A nanobody interface with the DUF7674 domain-containing protein of Streptomyces

A helical tryptophan, with a phenylalanine beside it, was the most distinctive feature of the site studied on the DUF7674 domain-containing protein from Streptomyces. The binder was a nanobody of 126 residues, and the target sequence may represent a single domain of the protein. All structures and changes in binding described here were computed, and none was measured.

Target sequence: MSTPTWWSELLGASQVLAESDREEVREWRNKPDGEDLVVPTERDEDDVPPLTARLGLLAGAFCKNVPAMPSEERRRVLGVLERIMATESHEDRTAVGTGFLEPLLMAWDEGFDLRLIWGELGRESRSFCLALNEFWGVESPDWMRGE

Starting nanobody: QVQLVESGGGPVEAGGSLRLSCAASGRTSYIYYIAWFRQAPGKEREFLSVLAWGSRRKSIADSVKGRFTMSRDPAKITVYLQMNGLKPEDTAVYYCAANLYGFYDLVNPEEYYADWGQGTQVTVSS

In silico complex, binder last:
């Protein structure tokens, strides 16, 4: 799957995310096989991890950095996600929903305090998260169902 | 690409139990979902259950809820389908399938699974 047109918009919202993605792409291209630590080789733009894997790593980096992340940066990231969820194709919405939003719920299962960012998620993003909980048979707490 | 191998099928009497296994190999680090489906002779393939890899989340179809349970062993990259209270209408070929990239649509779940096992036959006698 090729890199979507909104990818640069997402990475532009947060330098932490941009650096995390750059590192993941580098590791993807530099698989361990006895290669030297030398100047990076020029690679095909399609030689990147699958889109939802890249989104999942961004979601992990986001969750790890939320406590120290400026609130304006946090809101920019979540705002880009909401724009994609609200205005892009079904395929793009599904990629963000399952690639970024679902990993937020998975992080919540493992102890991430999702309340830190829930109020800053947009309506389409929150609706998708509620639908995911319903699908998985997970009860959404009152603070998710409210505003 | 992921290779999937089902096992544990066979003949069983009505009311009995079976545990199916699905072992995954290949590029397993990119598995998002693993699901069980079944197909009875002359019928369309039926979704049974799905597990989100890397989490405790799983979902099971209403038709088998309370009788079938899905689980996994992350150390062996294996998922299981525990089937209890088996009935003759459960007779089918059972498949596991992997979704590697998280594209997800409950209306057409079969289309989002690119890698499939060869299947294991379950035959429930009266």
């Amino acid at each position: 799957m090729s890199t979507p047109t909104w990818w640069s918009e997402l990475l532009g919202a947060s330098q932490v995310l941009a650096e995390s993605d750059r590192e993941e792409v580098r590791e993807w291209r530099n698989k361990p096989d006895g290669e030297d630590l030398v100047v990076p080789t020029e690679r095909d733009e399609d030689d990147v991890p699958p889109l939802t894997a890249r989104l999942g790593l961004l979601a992990g980096a986001f969750c790890k950095n939320v406590p120290a992340m400026p609130s304006e940066e946090r809101r920019r990231v979540l705002g880009v996600l909401e724009r994609i969820m609200a205005t892009e194709s079904h395929e793009d919405r599904t990629a963000v929903g399952t690639g970024f939003l679902e990993p937020l719920l998975m992080a919540w299962d493992e102890g991430f305090d999702l309340r830190l960012i829930w109020g800053e998620l947009g309506r389409e993003s929150r609706s998708f998260c509620l639908a995911l909980n319903e699908f998985w048979g997970v009860e959404s707490p009152d603070w998710m169902r409210g505003e | 690409q992921v290779q999937l191998v089902e096992s544990g099928g066979g003949p069983v009497e009505a009311g009995g139990s079976l545990r199916l296994s699905c072992a995954a190999s290949g590029r397993t680090s990119y598995i998002y979902y693993i699901a069980w489906f079944r197909q009875a002779p002359g019928k369309e393939r039926e979704f049974l259950s799905v597990l989100a890899w890397g989490s405790r989340r799983k979902s099971i179809a209403d038709s088998v809820k309370g009788r079938f349970t899905m689980s996994r062993d992350p150390a062996k990259i294996t998922v299981y389908l525990q089937m209890n209270g088996l009935k003759p209408e459960d007779t089918a070929v059972y498949y596991c399938a992997a979704n590697l990239y998280g594209f997800y649509d409950l209306v057409n779940p079969e289309e989002y699974y690119a890698d499939w096992g060869q299947g294991t036959q379950v035959t429930v006698s009266s």

Residues were numbered sequentially along each chain, without an antibody numbering scheme. In the starting model, binder residues Y33, V50, A52, R57 and S59 surrounded the tryptophan, target W136. Binder R56 and R57 formed salt bridges with target E110 and D109, respectively, while CDR3 touched target P50, T52, T94 and F135. Each variant altered the nanobody and was compared with the working design, the best obtained up to that point.

1. Y32->H + Y101->F was computed to be favorable and became the working design. In CDR1, Y32 had only grazed target T98, G99 and P103, whereas the histidine formed hydrogen bonds to the T98 backbone and to E102. In CDR3, Y101 had rested on target P50 and made a backbone hydrogen bond to T52; the phenylalanine merely brushed T52. A compact polar ring may have suited the acidic surroundings of position 32, but the benefit could not be assigned to either change alone.

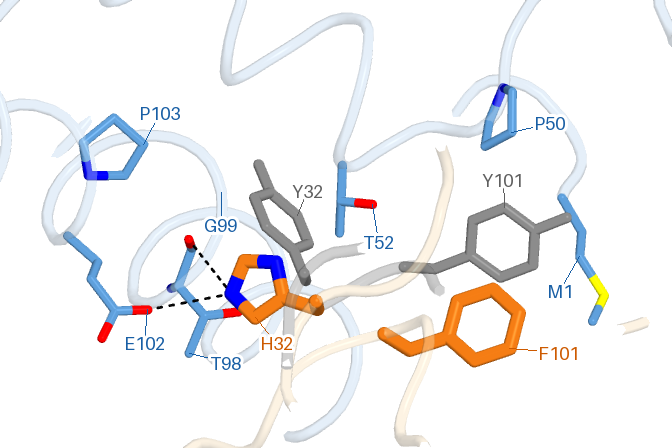
Y32->H + Y101->F near target P50, T52, T98 and E102, with old side chains in gray, new ones in orange and target residues in blue. These views use one predicted model apiece and draw its polar contacts as dashes; the text counts only contacts that most of the models share.

2. Y112->F left the predicted binding essentially unchanged and was not kept. Neither residue at this CDR3 position made a steady contact with the target, so the hydroxyl probably had little to contribute to the interface.

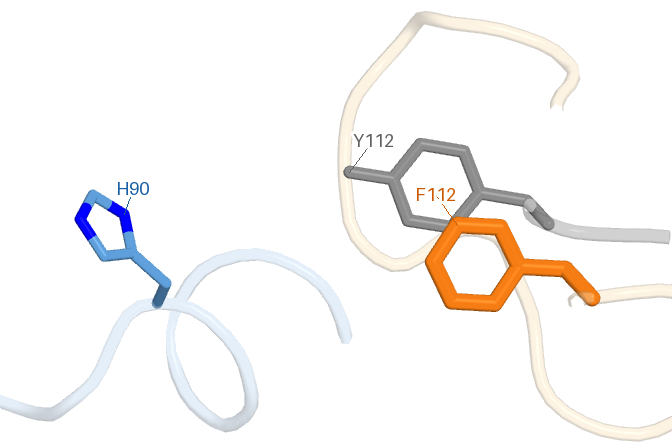
Y112->F, shown with target H90.

3. With G54->A + S55->T, the modelled interaction became much weaker, and the pair was dropped. Both CDR2 positions stayed against target M106, and A54 also grazed E110. Nearby, however, binder R56 lost its hydrogen bond to the target D109 backbone, and binder R57 left target L105. Binder R27 also came close to the like charge of target K31. Replacing a flexible glycine and adding a branched side chain may have distorted the loop, although the two effects were not separated.

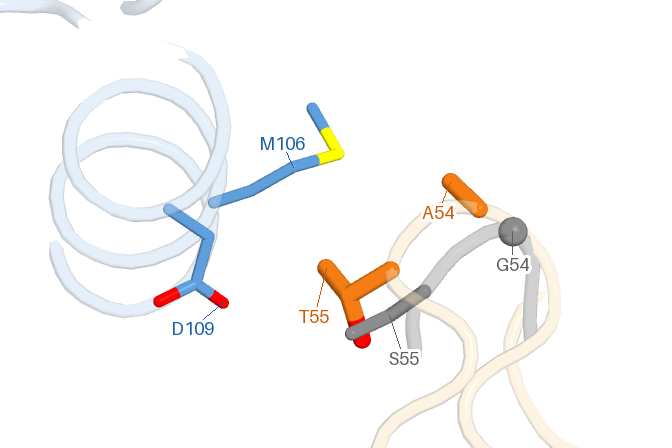
G54->A + S55->T beside target M106 and D109.

4. For F103->Y, the predicted effect was neutral, and the phenylalanine was retained. This CDR3 ring had lightly touched target T94 and T98, while the tyrosine lay against T52 and A95. The site appeared to accept either ring, with no hydrogen bond to reward the added hydroxyl.

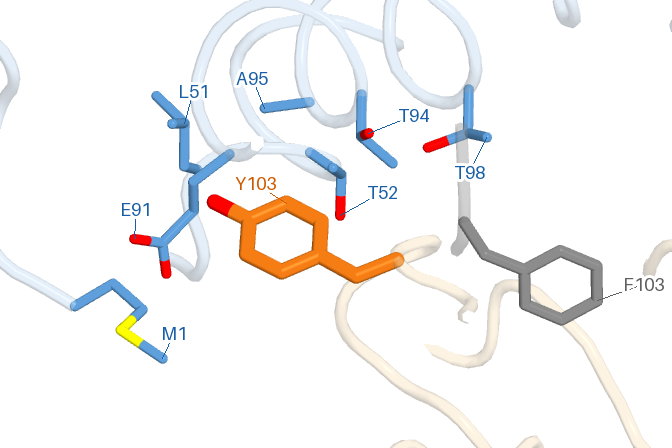
F103->Y among target T52, E91, T94, A95 and T98.

5. Y33->F strengthened the modelled interaction and was carried forward. The CDR1 tyrosine had packed against target E102 and W136 and formed a hydrogen bond to E102; the phenylalanine kept only the W136 contact. The pose shifted as well. Binder F103 settled onto target T52 and T94, and binder R57 onto target D109, while binder Y30 left target P50 and A53 and binder H32 lost its bond to the target T98 backbone. The gain may therefore have come from a better overall seating that outweighed the lost hydrogen bonds.

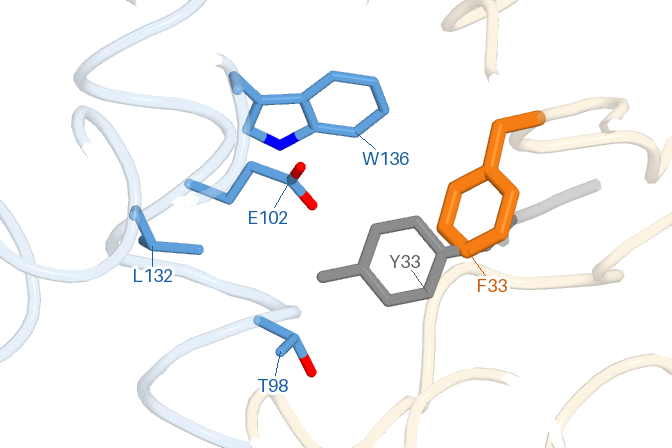
Y33->F with target T98, E102, L132 and W136.

6. The predicted effect of Y104->F was negative, so the tyrosine stayed. In the working design, this CDR3 residue lay against target T98, E102 and F135 and formed hydrogen bonds to E102 and W136. Phenylalanine preserved the packing but could make neither bond. Binder G102 also lost its backbone bond to target T98, and binder L106 and P109 left target F128 and F135, respectively. New packing by binder F33 and V50 did not compensate, which suggested that this hydroxyl helped to anchor the loop.

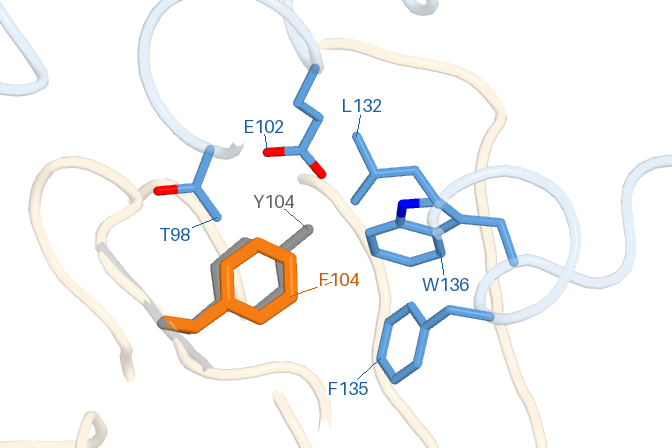
Y104->F amid target T98, E102, F135 and W136.

7. A52->I was computed to be favorable and joined the working design. The CDR2 alanine had touched only target W136, whereas isoleucine reached both W136 and M106, although binder S55 gave up its own contact with M106. The larger aliphatic side chain plausibly filled the space between these nonpolar target residues more completely.

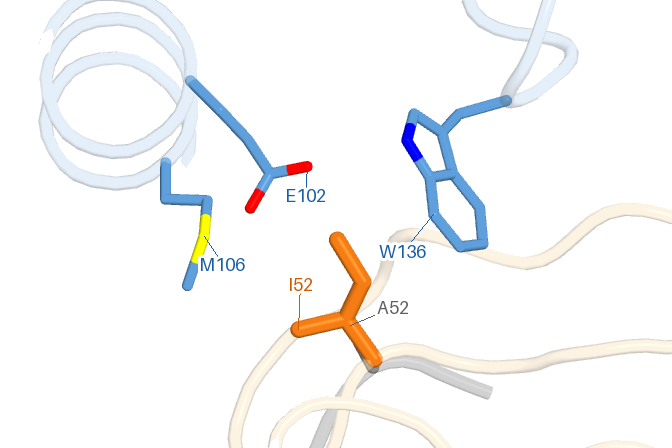
A52->I near target E102, M106 and W136.

8. F101->M had a large negative predicted effect and was discarded. By this stage, binder F101 rested on target P50 and A53 and made a backbone hydrogen bond to T52. Methionine kept that bond but lost the packing. Binder F103 and L106 also left target E91 and L132, respectively, while binder R27, Y30 and S55 gained contacts elsewhere. A flexible chain may have supported CDR3 less well than a flat ring lying on proline.

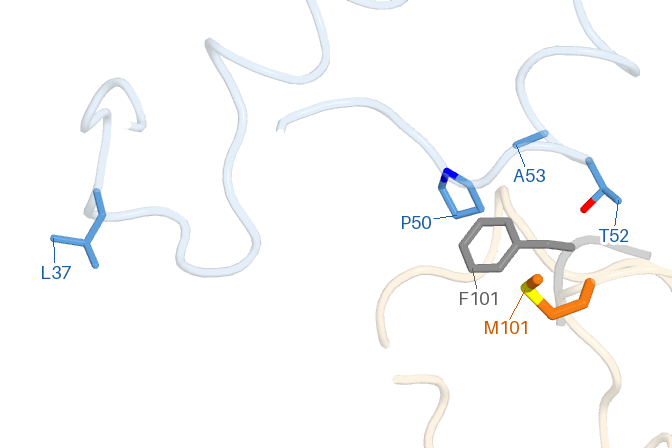
F101->M with target L37, P50, T52 and A53.

9. Under F103->M + Y104->F, the modelled interaction weakened sharply, and neither change was adopted. Methionine retained the contacts of binder F103 with target T52, E91, T94 and A95, losing that with M1. Binder F104 stayed on target T98 and F135 but lost both the packing and the hydrogen bonds to E102 and W136. Since Y104->F had been unfavorable alone, it probably accounted for part of the loss. The methionine may have added to it, but was not tested separately.

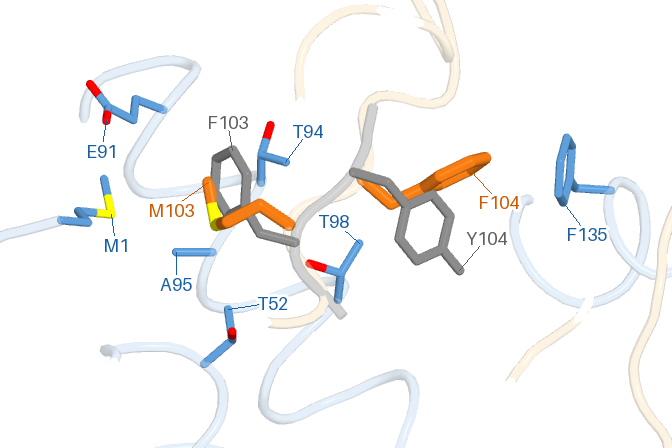
F103->M + Y104->F with target T52, E91, T94, A95, T98 and F135.

10. I52->K + F101->L made no appreciable difference to the predicted binding, and the working design stood. The lysine remained on target W136 and exchanged packing against M106 for a salt bridge with E102, while binder H32 lost its hydrogen bond to that glutamate. The leucine only brushed target T52, without the ring's contacts to P50 and A53. Binder F47 and V50 gained packing on target F135, but binder R56 lost its bond to the target D109 backbone. Gains and losses may have cancelled, so neither change could be called neutral by itself.

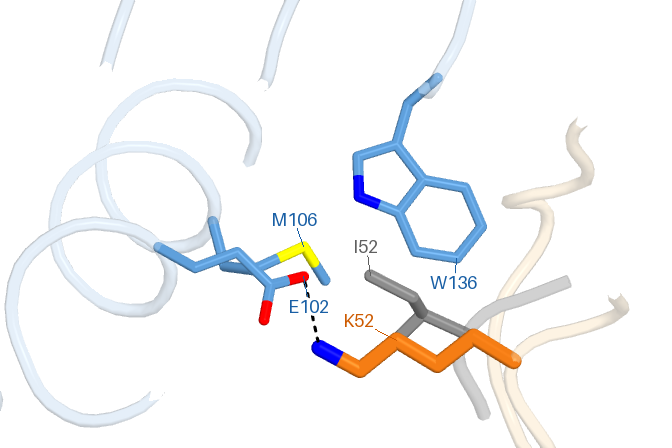
I52->K with target E102, M106 and W136.

11. F101->N was computed to be strongly unfavorable and was set aside. The asparagine barely reached target T52, and both the packing on P50 and A53 and the backbone hydrogen bond disappeared. Binder F103 also left target T52, and binder P109 left target F135. A short polar side chain seemed poorly suited to this nonpolar patch, although the contacts did not explain why leucine, similarly detached, had been tolerated alongside K52.

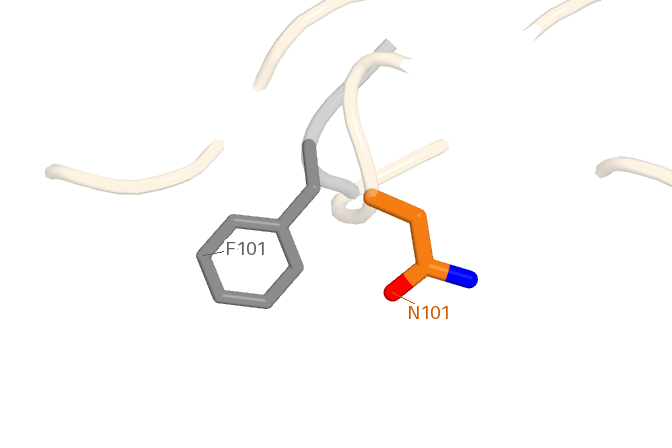
F101->N with the old binder laid onto the new pose, where no target residue is close enough to be drawn.

12. Y104->H made the modelled interaction far weaker and was rejected. Histidine still touched target T98 and F135 and formed a hydrogen bond to E102, but it no longer packed on E102 or engaged W136 at all. Binder L106 and P109 both came away from target F135, and new contacts by binder R27 and Y30 did not make up the loss. Together with the phenylalanine result, this suggested that the position needed both the reach of tyrosine and its hydroxyl.

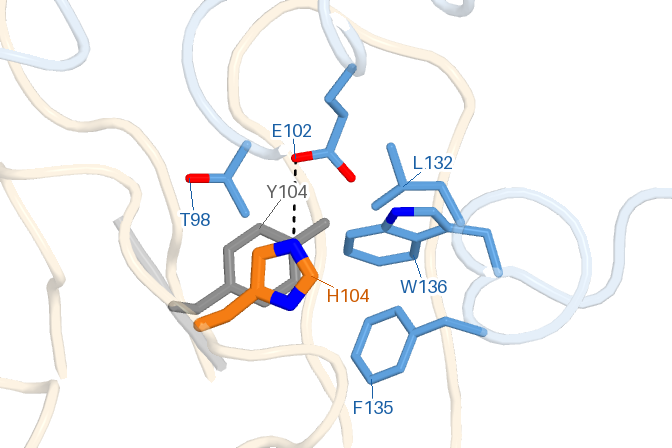
Y104->H amid target T98, E102, F135 and W136.

13. For R27->T the predicted effect was negative, and the arginine was kept. This CDR1 residue had formed salt bridges with target D33 and D36, whereas threonine made no steady contact. A short, uncharged side chain presumably could neither reach nor complement this acidic stretch.

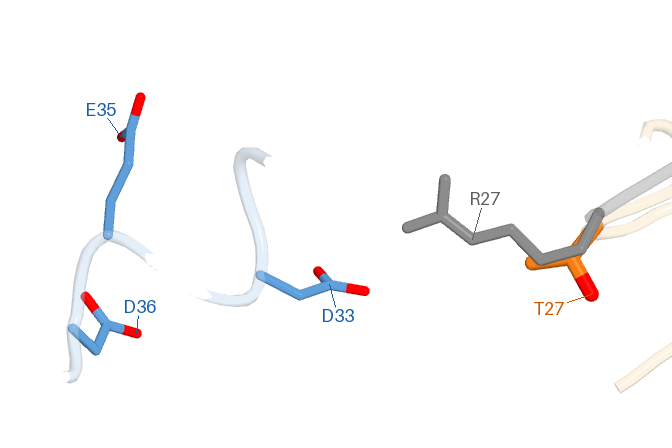
R27->T with target D33, E35 and D36.

14. The modelled interaction grew stronger with S59->R, which entered the working design. The CDR2 serine had by then been touching only target W136. Arginine packed against both F135 and W136 and formed a hydrogen bond to the F135 backbone, a bond that serine had made in the starting model. Its length probably allowed it to lie along the aromatic pair while presenting a donor to the backbone carbonyl.

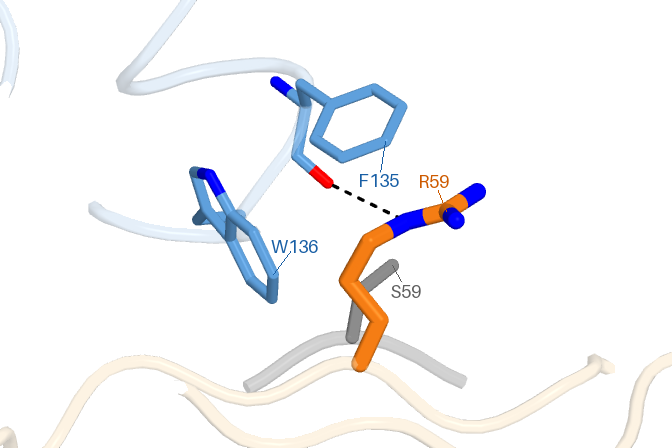
S59->R against target F135 and W136.

15. F103->I was computed to be highly unfavorable and was not retained. The phenylalanine had lain against target T52, E91, T94 and A95, but isoleucine only skimmed P50 and T52. Because tyrosine had been tolerated here, the likely requirement was a broad ring able to span these residues, which a shorter, branched side chain could not provide.

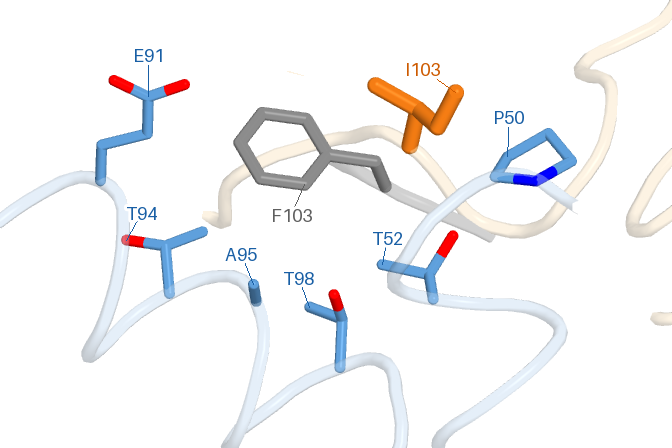
F103->I with target P50, T52, E91, T94, A95 and T98.

The best design overall was variant 14, which carried Y32->H + Y33->F + A52->I + S59->R + Y101->F. Its predicted binding was far better than that of the starting nanobody, and its interface was modelled with confidence.

Final nanobody: QVQLVESGGGPVEAGGSLRLSCAASGRTSYIHFIAWFRQAPGKEREFLSVLIWGSRRKRIADSVKGRFTMSRDPAKITVYLQMNGLKPEDTAVYYCAANLFGFYDLVNPEEYYADWGQGTQVTVSS

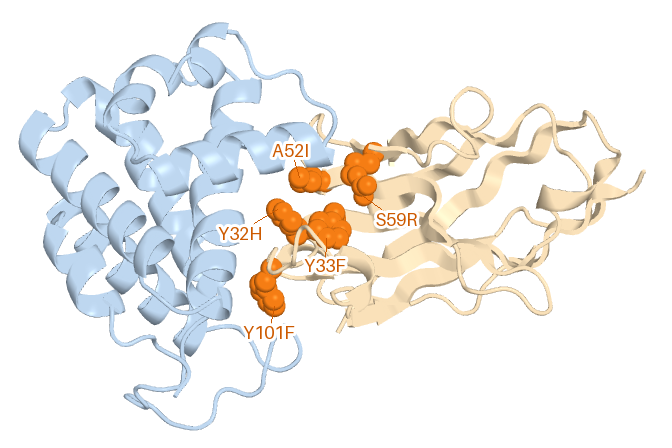
The final complex, with the target in pale blue, the binder in pale orange and the side chains that differ from the start as orange spheres.

Taken together, the predictions favored a binder that enclosed target F135 and W136 with nonpolar side chains, supplied by F33, V50, I52, L106 and P109, together with the long arginine at position 59. They favored tyrosine at binder position 104 for its hydrogen bonds to target E102 and W136, and the preferred design also offered H32 to E102. An aromatic ring was preferred at binder position 103, against target T52, E91, T94 and A95, and phenylalanine was the best-supported choice at 101, against target P50 and A53. Positive charge suited the acidic parts of the target, with binder R27 near D36 and the untested R56 and R57 at E110 and D109.

The same predictions argued against phenylalanine or histidine at binder position 104, isoleucine at 103, methionine or asparagine at 101, threonine at 27, and the joint enlargement of G54 and S55. A hydroxyl was not favored merely because it could form a bond: the models preferred to keep it at position 104 and to remove it at position 33.